# Redesigning a nanobody against a DUF465 protein

The target is a DUF465 domain-containing protein from Acidobacteriota, and the sequence used here may be just one domain of it. The site is a helical surface that mixes charged, polar and hydrophobic side chains.

Target sequence: MPESANGPDSGFRPLDKHAMDMSTADPVRDELLRTSQQFRDLVNQHAEHEKRLSELQHLSFPSDEEQNEETVLKRQKLAIKDEIYAMMHHAQAGH

Starting nanobody: DVQLVESGGGLVQPGGSLRLSCAASESISSVNLMAWYRQGPGEQRELVAVINRTGIPDYADSVKGRFTISRDNAKNMVYLLMSNLRPEDTAVYYCNRLRGKPWGQGTQVTVSS

This is the structural model for those sequences.
Amino acid sequence: MPESANGPDSGFRPLDKHAMDMSTADPVRDELLRTSQQFRDLVNQHAEHEKRLSELQHLSFPSDEEQNEETVLKRQKLAIKDEIYAMMHHAQAGH
Amino acid sequence: DVQLVESGGGLVQPGGSLRLSCAASESISSVNLMAWYRQGPGEQRELVAVINRTGIPDYADSVKGRFTISRDNAKNMVYLLMSNLRPEDTAVYYCNRLRGKPWGQGTQVTVSS
Repeated sequence: MPESANGPDSGFRPLDKHAMDMSTADPVRDELLRTSQQFRDLVNQHAEHEKRLSELQHLSFPSDEEQNEETVLKRQKLAIKDEIYAMMHHAQAGH
Repeated sequence: DVQLVESGGGLVQPGGSLRLSCAASESISSVNLMAWYRQGPGEQRELVAVINRTGIPDYADSVKGRFTISRDNAKNMVYLLMSNLRPEDTAVYYCNRLRGKPWGQGTQVTVSS
């Protein structure tokens, strides 16, 4: 994973608002949300993975199954984010 | 409870291929992650591959480049195409949603050297 949660200033929460802020005022993103079911599905999946990751990251003694799930979800979240940006970039180039 | 029926296993020589199928009794179109697991003799069940609702897969390192997971939400089917099989791939293979229970009966894959 090339990026991680911020250091001590973020406390123990791996999720903070900086990732959400980077997409909030993007007209290409807004257009894709209106017009593309595929894009909406990706955004919803990303959010679902973030919610479950938050739950797993609060576990004090995760089982092997929970550790494997966390690894899978982190990789899925990254792959989904890459696809989201690829769609946005493609739509921007087509304008 | 969702019932899961795995099929397509069998006896195959090393280097061979098999395609496993998984039929779900209920719609899987809203299930985010569907998965294949396997359990070899005397071993713990291990995750082999996952695929999300939009078709993005991920694989255990031991099977990357040899196995391909896919899903057909309209038919409530999940598949695992296994290529270049090796004796260490011998196991009972199960499908489920990630962290799902209960397990089906699985399908036996035996790769004889």

All structures and changes in binding here come from computation, not experiment. Residues are numbered sequentially along each chain, without an antibody numbering scheme. Each step mutates the parent sequence, meaning the best design so far.

## D58A/G100R

The binder's Asp58, in CDR2, forms a salt bridge with target Arg75, while Gly100 in CDR3 has no lasting contact. Does predicted binding get worse or better with D58A/G100R?

Much better, and this becomes the parent sequence. Ala58 nestles against target Val72, Arg75 and Gln76, and binder Leu47 gains a backbone hydrogen bond to target Asn68. Arg100 finds no steady partner. A close fit at position 58 may be worth more than the salt bridge, though neither mutation is tested alone.

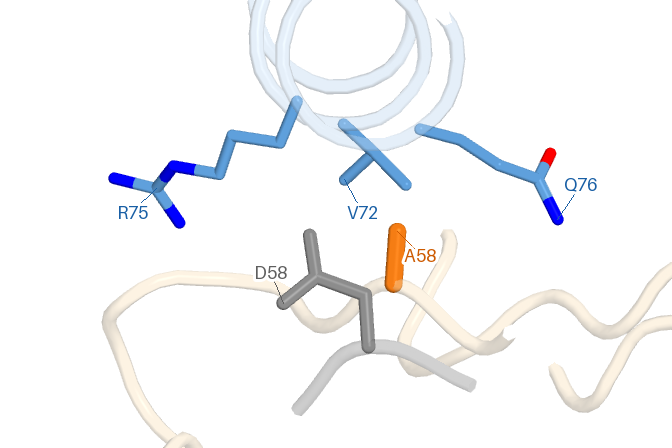
D58A beside target Val72, Arg75 and Gln76, with the old side chain gray, the new one orange and target residues blue. Throughout, dashed lines are the polar contacts of just the one model drawn; the description keeps to bonds found in a majority of the models.

## L33A/I56T

Binder Leu33, in CDR1, rests on target His49. Ile56, in CDR2, lies against target Ala79, Ile80 and Glu83 and makes a backbone hydrogen bond to Gln76. Gain, loss or no change from L33A/I56T?

A large predicted loss, so the parent stays. The variant cannot be placed reliably on the target. Both mutations remove hydrophobic surface, which is a plausible cause.

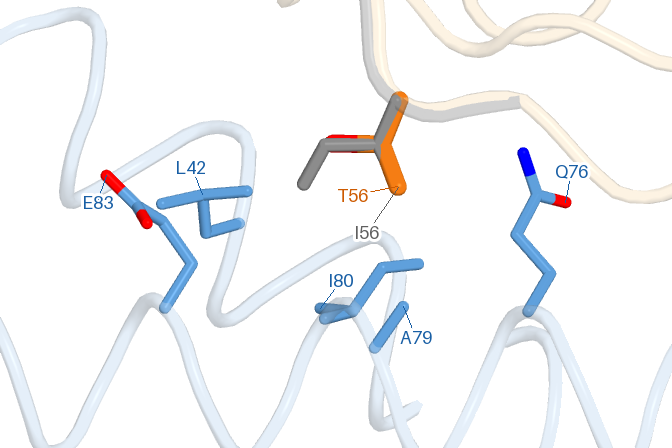
I56T overlaid on the parent's pose, near target Gln76, Ala79, Ile80 and Glu83.

## N32Q/R99L

In CDR1, Asn32 hydrogen-bonds to target Gln45 and Glu48. In CDR3, Arg99 forms a salt bridge with target Glu69 and lies against target Arg52 despite their like charges. Is binding preserved in N32Q/R99L?

No, it is predicted to fall sharply, and the pair is dropped. Gln32 only grazes target Gln45 and His49. Leu99 meets target Glu65 and Glu69 but cannot pair with their charges, which may account for the loss.

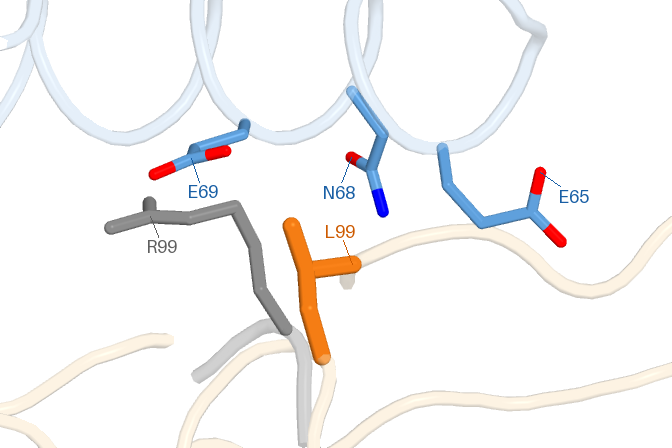
R99L near target Glu65, Asn68 and Glu69, with the parent overlaid on the new pose.

## P57Y

The binder's Pro57, in CDR2, just brushes target Gln76. What is P57Y likely to do to binding?

Likely diminish it greatly, so proline stays. No dependable model of the complex emerges. So faint a contact does not explain the result; proline's rigid ring may instead hold the neighboring binder residues in position.

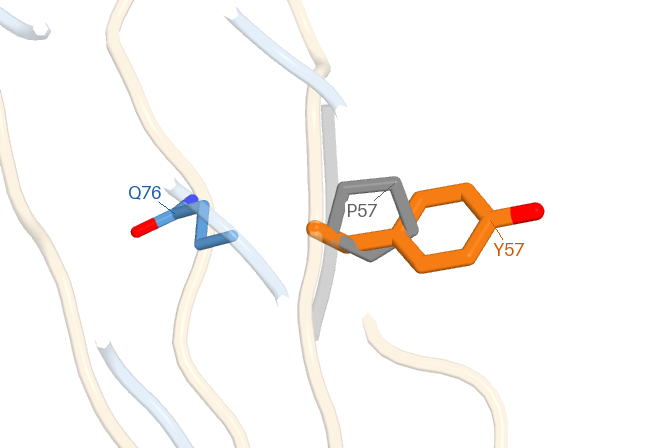
P57Y overlaid on the parent's pose, beside target Gln76.

## V50H/R99Y

Val50, in CDR2, sits against target Gln76, and binder Arg99 pairs with target Glu69. Does binding get worse or better with V50H/R99Y?

Far worse, the prediction says, and the parent is kept. The bound arrangement is uncertain. Histidine may crowd the space valine fills, and tyrosine lacks arginine's charge, but their effects cannot be separated.

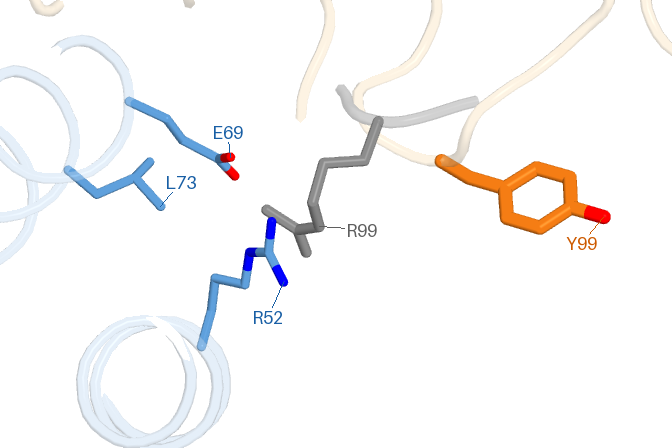
R99Y overlaid on the parent's pose, near target Arg52, Glu69 and Leu73.

## L33I/R53K

Binder Leu33 touches target His49, while Arg53, in CDR2, forms a salt bridge with target Asp41. Gain, loss or no change from L33I/R53K?

A large computed gain, and both mutations enter the parent sequence. Ile33 reaches target Gln45 as well as His49. Lys53 keeps the salt bridge and also settles against Asp41. Each swap preserves chemical character while changing shape, so a closer fit is the likely benefit, from either or both.

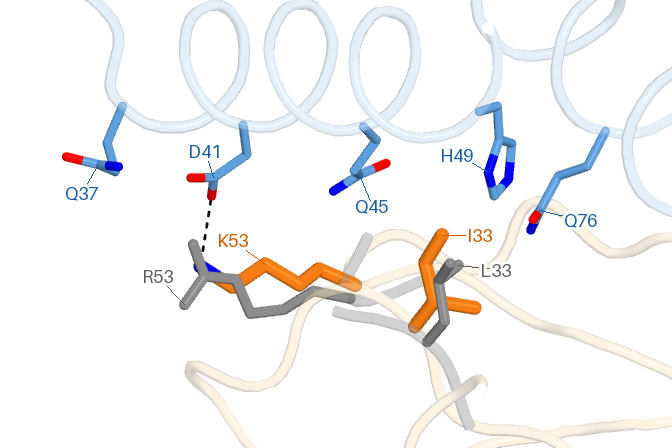
L33I/R53K with target Asp41, Gln45 and His49.

## L98Q

Leu98, in CDR3, has only glancing contact with target His49 and Leu73. Is binding preserved in the L98Q variant?

No, predicted binding is reduced, and leucine is retained. Gln98 skims the same residues, so its own contacts explain little. However, binder Arg99 no longer rests on target Arg52, hinting that position 98 helps orient its neighbor.

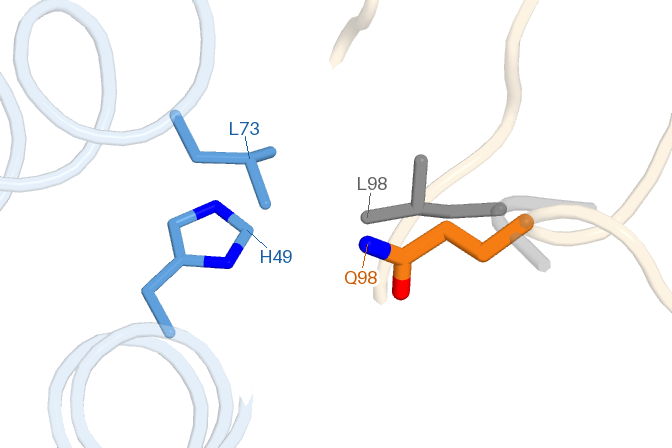
L98Q beside target His49 and Leu73.

## L98I/R99N

Binder Leu98 lightly touches target His49 and Leu73, and Arg99 engages target Arg52 and Glu69. What is L98I/R99N likely to do to binding?

It is expected to diminish it severely, so neither mutation is kept. Ile98 just reaches Leu73, and Asn99 hardly meets Arg52 or Glu69. Short, neutral asparagine cannot make the salt bridge, which probably contributes.

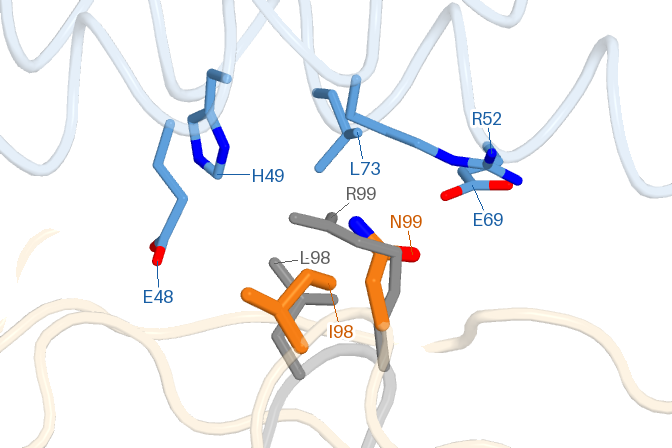
L98I/R99N with target His49, Arg52, Glu69 and Leu73.

## P57I/R99I

Binder Pro57 grazes target Gln76, while Arg99 bridges to target Glu69. Is binding worse or better with P57I/R99I?

Much worse in the model, leaving the parent unchanged. Without a trustworthy pose, new contacts cannot be read. Losing proline's rigidity, arginine's charge or both could be responsible.

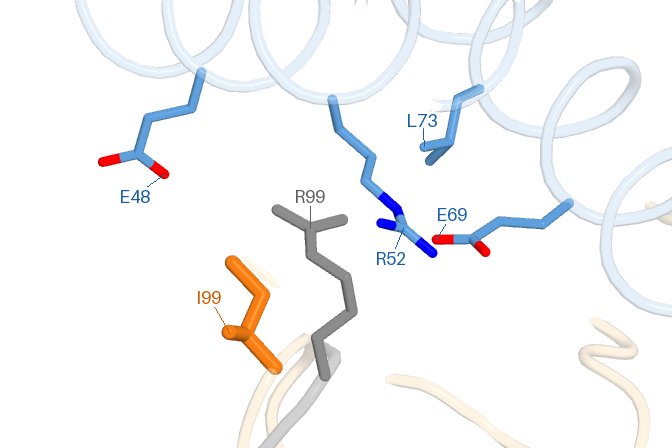
R99I overlaid on the parent's pose, near target Arg52, Glu69 and Leu73.

## L98V

The binder's Leu98 sits at the fringe of target His49 and Leu73. Gain, loss or no change from L98V?

A large predicted loss, and valine is rejected. The nanobody shifts: Val98 meets target Glu69 and Val72 and makes a backbone hydrogen bond to Asn68, while binder Leu47 loses its hold on Asn68 and Glu69. Since glutamine also does worse, leucine's shape and hydrophobicity may both help seat CDR3.

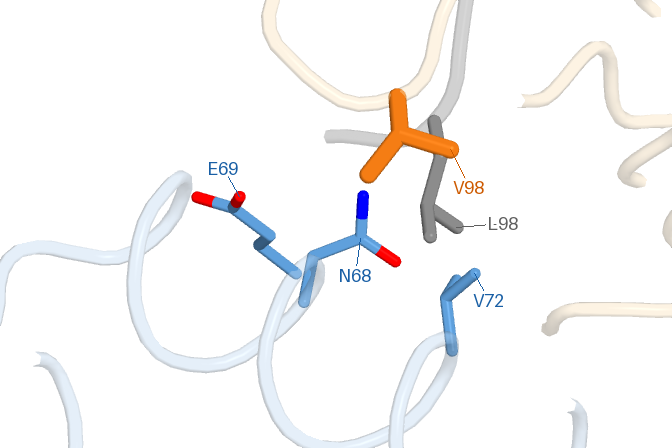
L98V near target Asn68, Glu69 and Val72, with the parent overlaid on the new pose.

## V50A

Binder Val50 presses against target Val72 and Gln76. Is binding preserved with V50A?

No, it is computed to weaken, so valine stays. Ala50 scarcely reaches either residue. Removing two methyl groups probably leaves a gap where the surfaces fitted together.

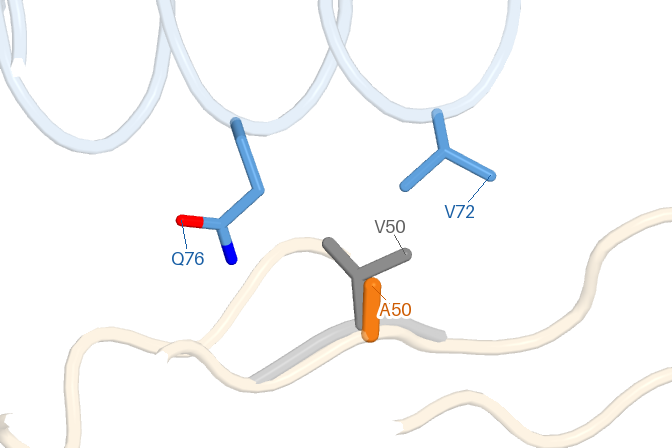
V50A near target Val72 and Gln76, with the parent overlaid on the new pose.

## N52G/R99A

The binder's Asn52, in CDR2, hydrogen-bonds to target Gln45, and Arg99 pairs with target Glu69. What should N52G/R99A do to binding?

Diminish it greatly, according to the prediction, and the parent stands. Gly52 and Ala99 keep only faint contacts, without the hydrogen bond or salt bridge. A new hydrogen bond from binder Asn32 to target Glu48 apparently cannot compensate.

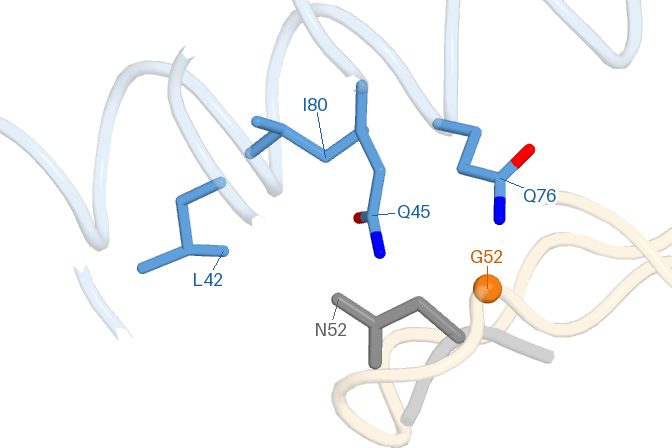
N52G with target Leu42, Gln45, Gln76 and Ile80.

## I56M/P57R

Binder Ile56 covers target Ala79, Ile80 and Glu83, and Pro57 brushes target Gln76. Gain, loss or no change from I56M/P57R?

A large modelled loss, so both are discarded. Met56 keeps isoleucine's partners, while Arg57 has no stable contact. The contacts leave the drop unexplained, though it agrees with a structural role for proline.

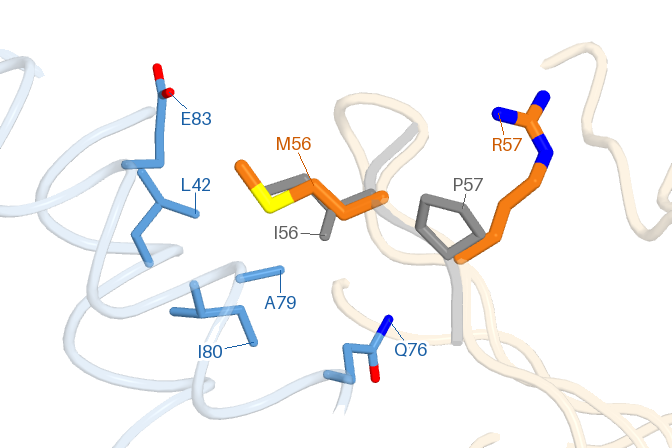
I56M/P57R with target Gln76, Ala79, Ile80 and Glu83.

## I56V/Y59W

In CDR2, Ile56 and Tyr59 make backbone hydrogen bonds to target Gln76 and Arg75, respectively. Does binding hold up in I56V/Y59W?

No, it is predicted to drop steeply, and the parent is kept. No reliable placement is found. Valine may underfill the patch around target Ile80, or bulky tryptophan may disturb this stretch of the binder.

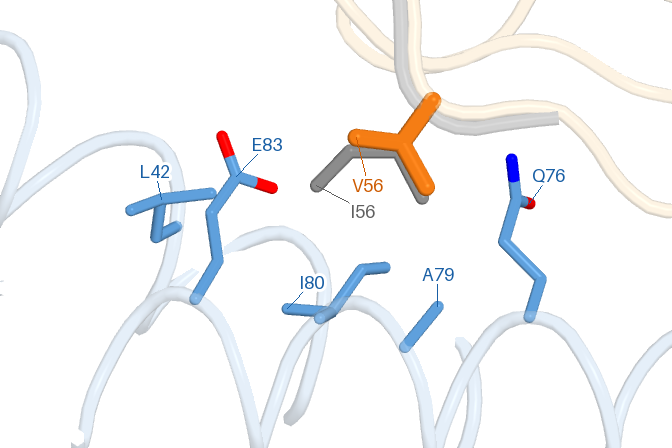
I56V with target Gln76, Ala79, Ile80 and Glu83.

## I56D/L98I

Binder Ile56 rests on target Ala79, Ile80 and Glu83, while Leu98 skims target His49 and Leu73. What is I56D/L98I likely to do?

Likely weaken binding greatly, so neither is carried forward. The modelled complex is too uncertain to interpret. In the parent's pose, aspartate would bring a negative charge to a hydrophobic patch beside acidic Glu83, though L98I may also hurt.

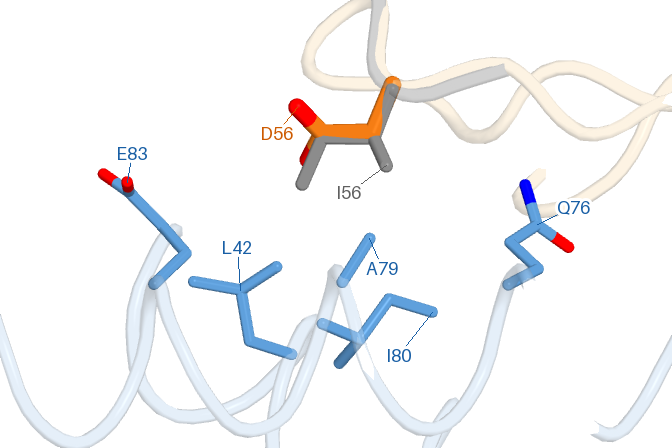
I56D overlaid on the parent's pose, near target Ala79, Ile80 and Glu83.

## R99S

The binder's Arg99 leans on target Arg52 and forms its salt bridge with target Glu69. Does binding get worse or better with R99S?

Far worse, as computed, and arginine stays. Ser99 makes no persistent contact with the target. This step isolates position 99 and suggests that arginine's reach and charge outweigh any repulsion from Arg52, consistent with every paired replacement there.

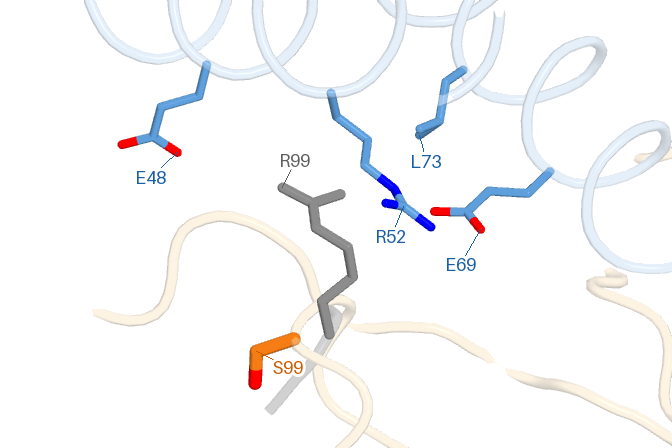
R99S with target Glu48, Arg52, Glu69 and Leu73.

## A58T

Binder Ala58 is tucked against target Arg75 and Gln76. Gain, loss or no change from A58T?

A large predicted loss, so alanine remains. Thr58 adds a hydrogen bond to Gln76, but the nanobody moves and its Leu47 parts from target Asn68 and Glu69. Those framework contacts are also absent with Asp58, suggesting that they depend on a very small side chain here.

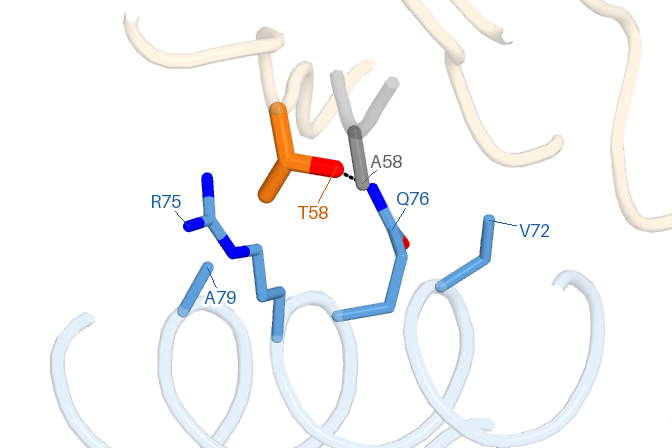
A58T with target Val72, Arg75, Gln76 and Ala79.

## N32Q

Binder Asn32 touches and hydrogen-bonds to target Gln45. Is binding preserved in the N32Q variant?

Preserved and improved, by prediction, and this becomes the parent sequence. Gln32 lies against both Asp41 and Gln45 on the target and hydrogen-bonds to each, probably thanks to its extra methylene. This points to R99L as the liability in N32Q/R99L, although that step has a different parent.

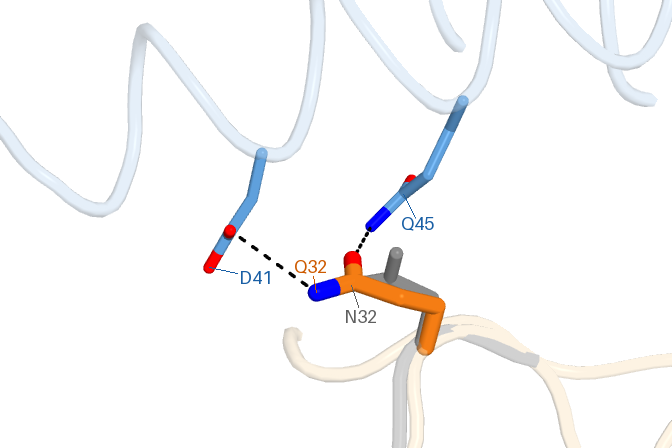
N32Q beside target Asp41 and Gln45.

## N52K/I56L

Binder Asn52 hydrogen-bonds to target Gln45, and Ile56 fits against target Ala79, Ile80 and Glu83. What is N52K/I56L likely to do to binding?

It is expected to diminish it sharply, and the parent stands. The variant has no convincing bound pose. Lysine may be too long for asparagine's place, or leucine's different branching may spoil the fit.

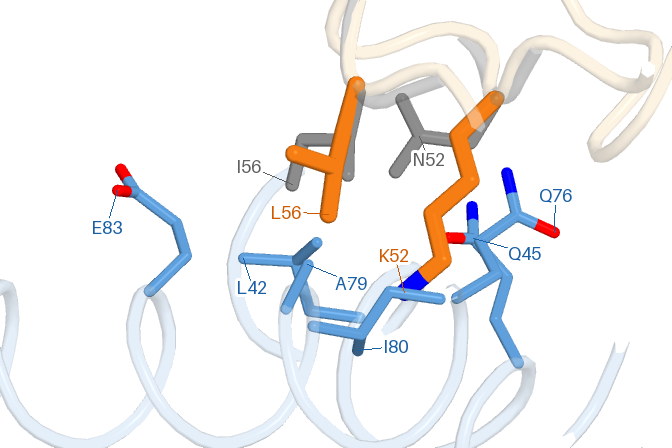
N52K/I56L overlaid on the parent's pose, near target Gln45, Gln76, Ala79 and Ile80.

## What this target wants from a binder

The best design carries N32Q/L33I/R53K/D58A/G100R. Its interface is modelled with confidence, and it is predicted to bind far better than the starting nanobody.

Final sequence: DVQLVESGGGLVQPGGSLRLSCAASESISSVQIMAWYRQGPGEQRELVAVINKTGIPAYADSVKGRFTISRDNAKNMVYLLMSNLRPEDTAVYYCNRLRRKPWGQGTQVTVSS

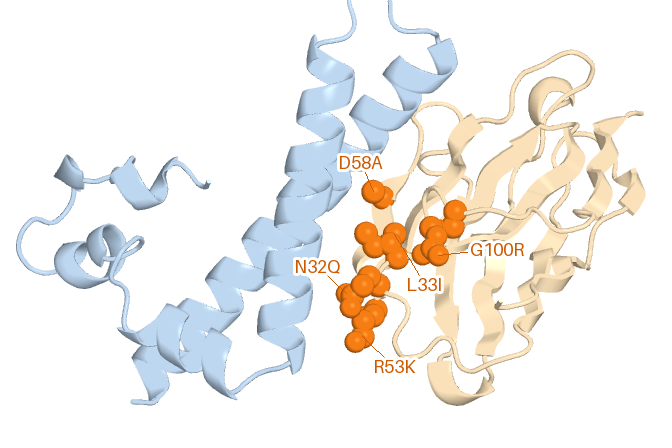
The whole final complex, with the target pale blue, the binder pale orange and side chains that differ from the start as orange spheres.

The predictions favor a closely fitted CDR2 along the target surface from Val72 to Glu83: valine at binder position 50, isoleucine at 56 and a small alanine at 58. The case for Ile56 is less direct, since it is only ever changed alongside another residue. Binder Tyr59 and framework Asp61 engage target Arg75, while framework Leu47 holds target Asn68, Glu69 and Val72.

Around this center, they favor long, positive side chains facing acids, with binder Lys53 at target Asp41 and binder Arg99 at target Glu69. The binder's amides, Gln32 and Asn52, supply hydrogen bonds to target Gln45, and glutamine also reaches Asp41. Ile33 and Lys53 are supported only as a pair, and Arg100 has no demonstrated contribution of its own.

The predictions argue against neutral replacements for binder Arg99, shrinking Val50, enlarging Ala58 or making position 56 polar. They also favor keeping Pro57 and Leu98, which hardly touch the target yet fare worse in every substitution tried, possibly because they shape the loops that do.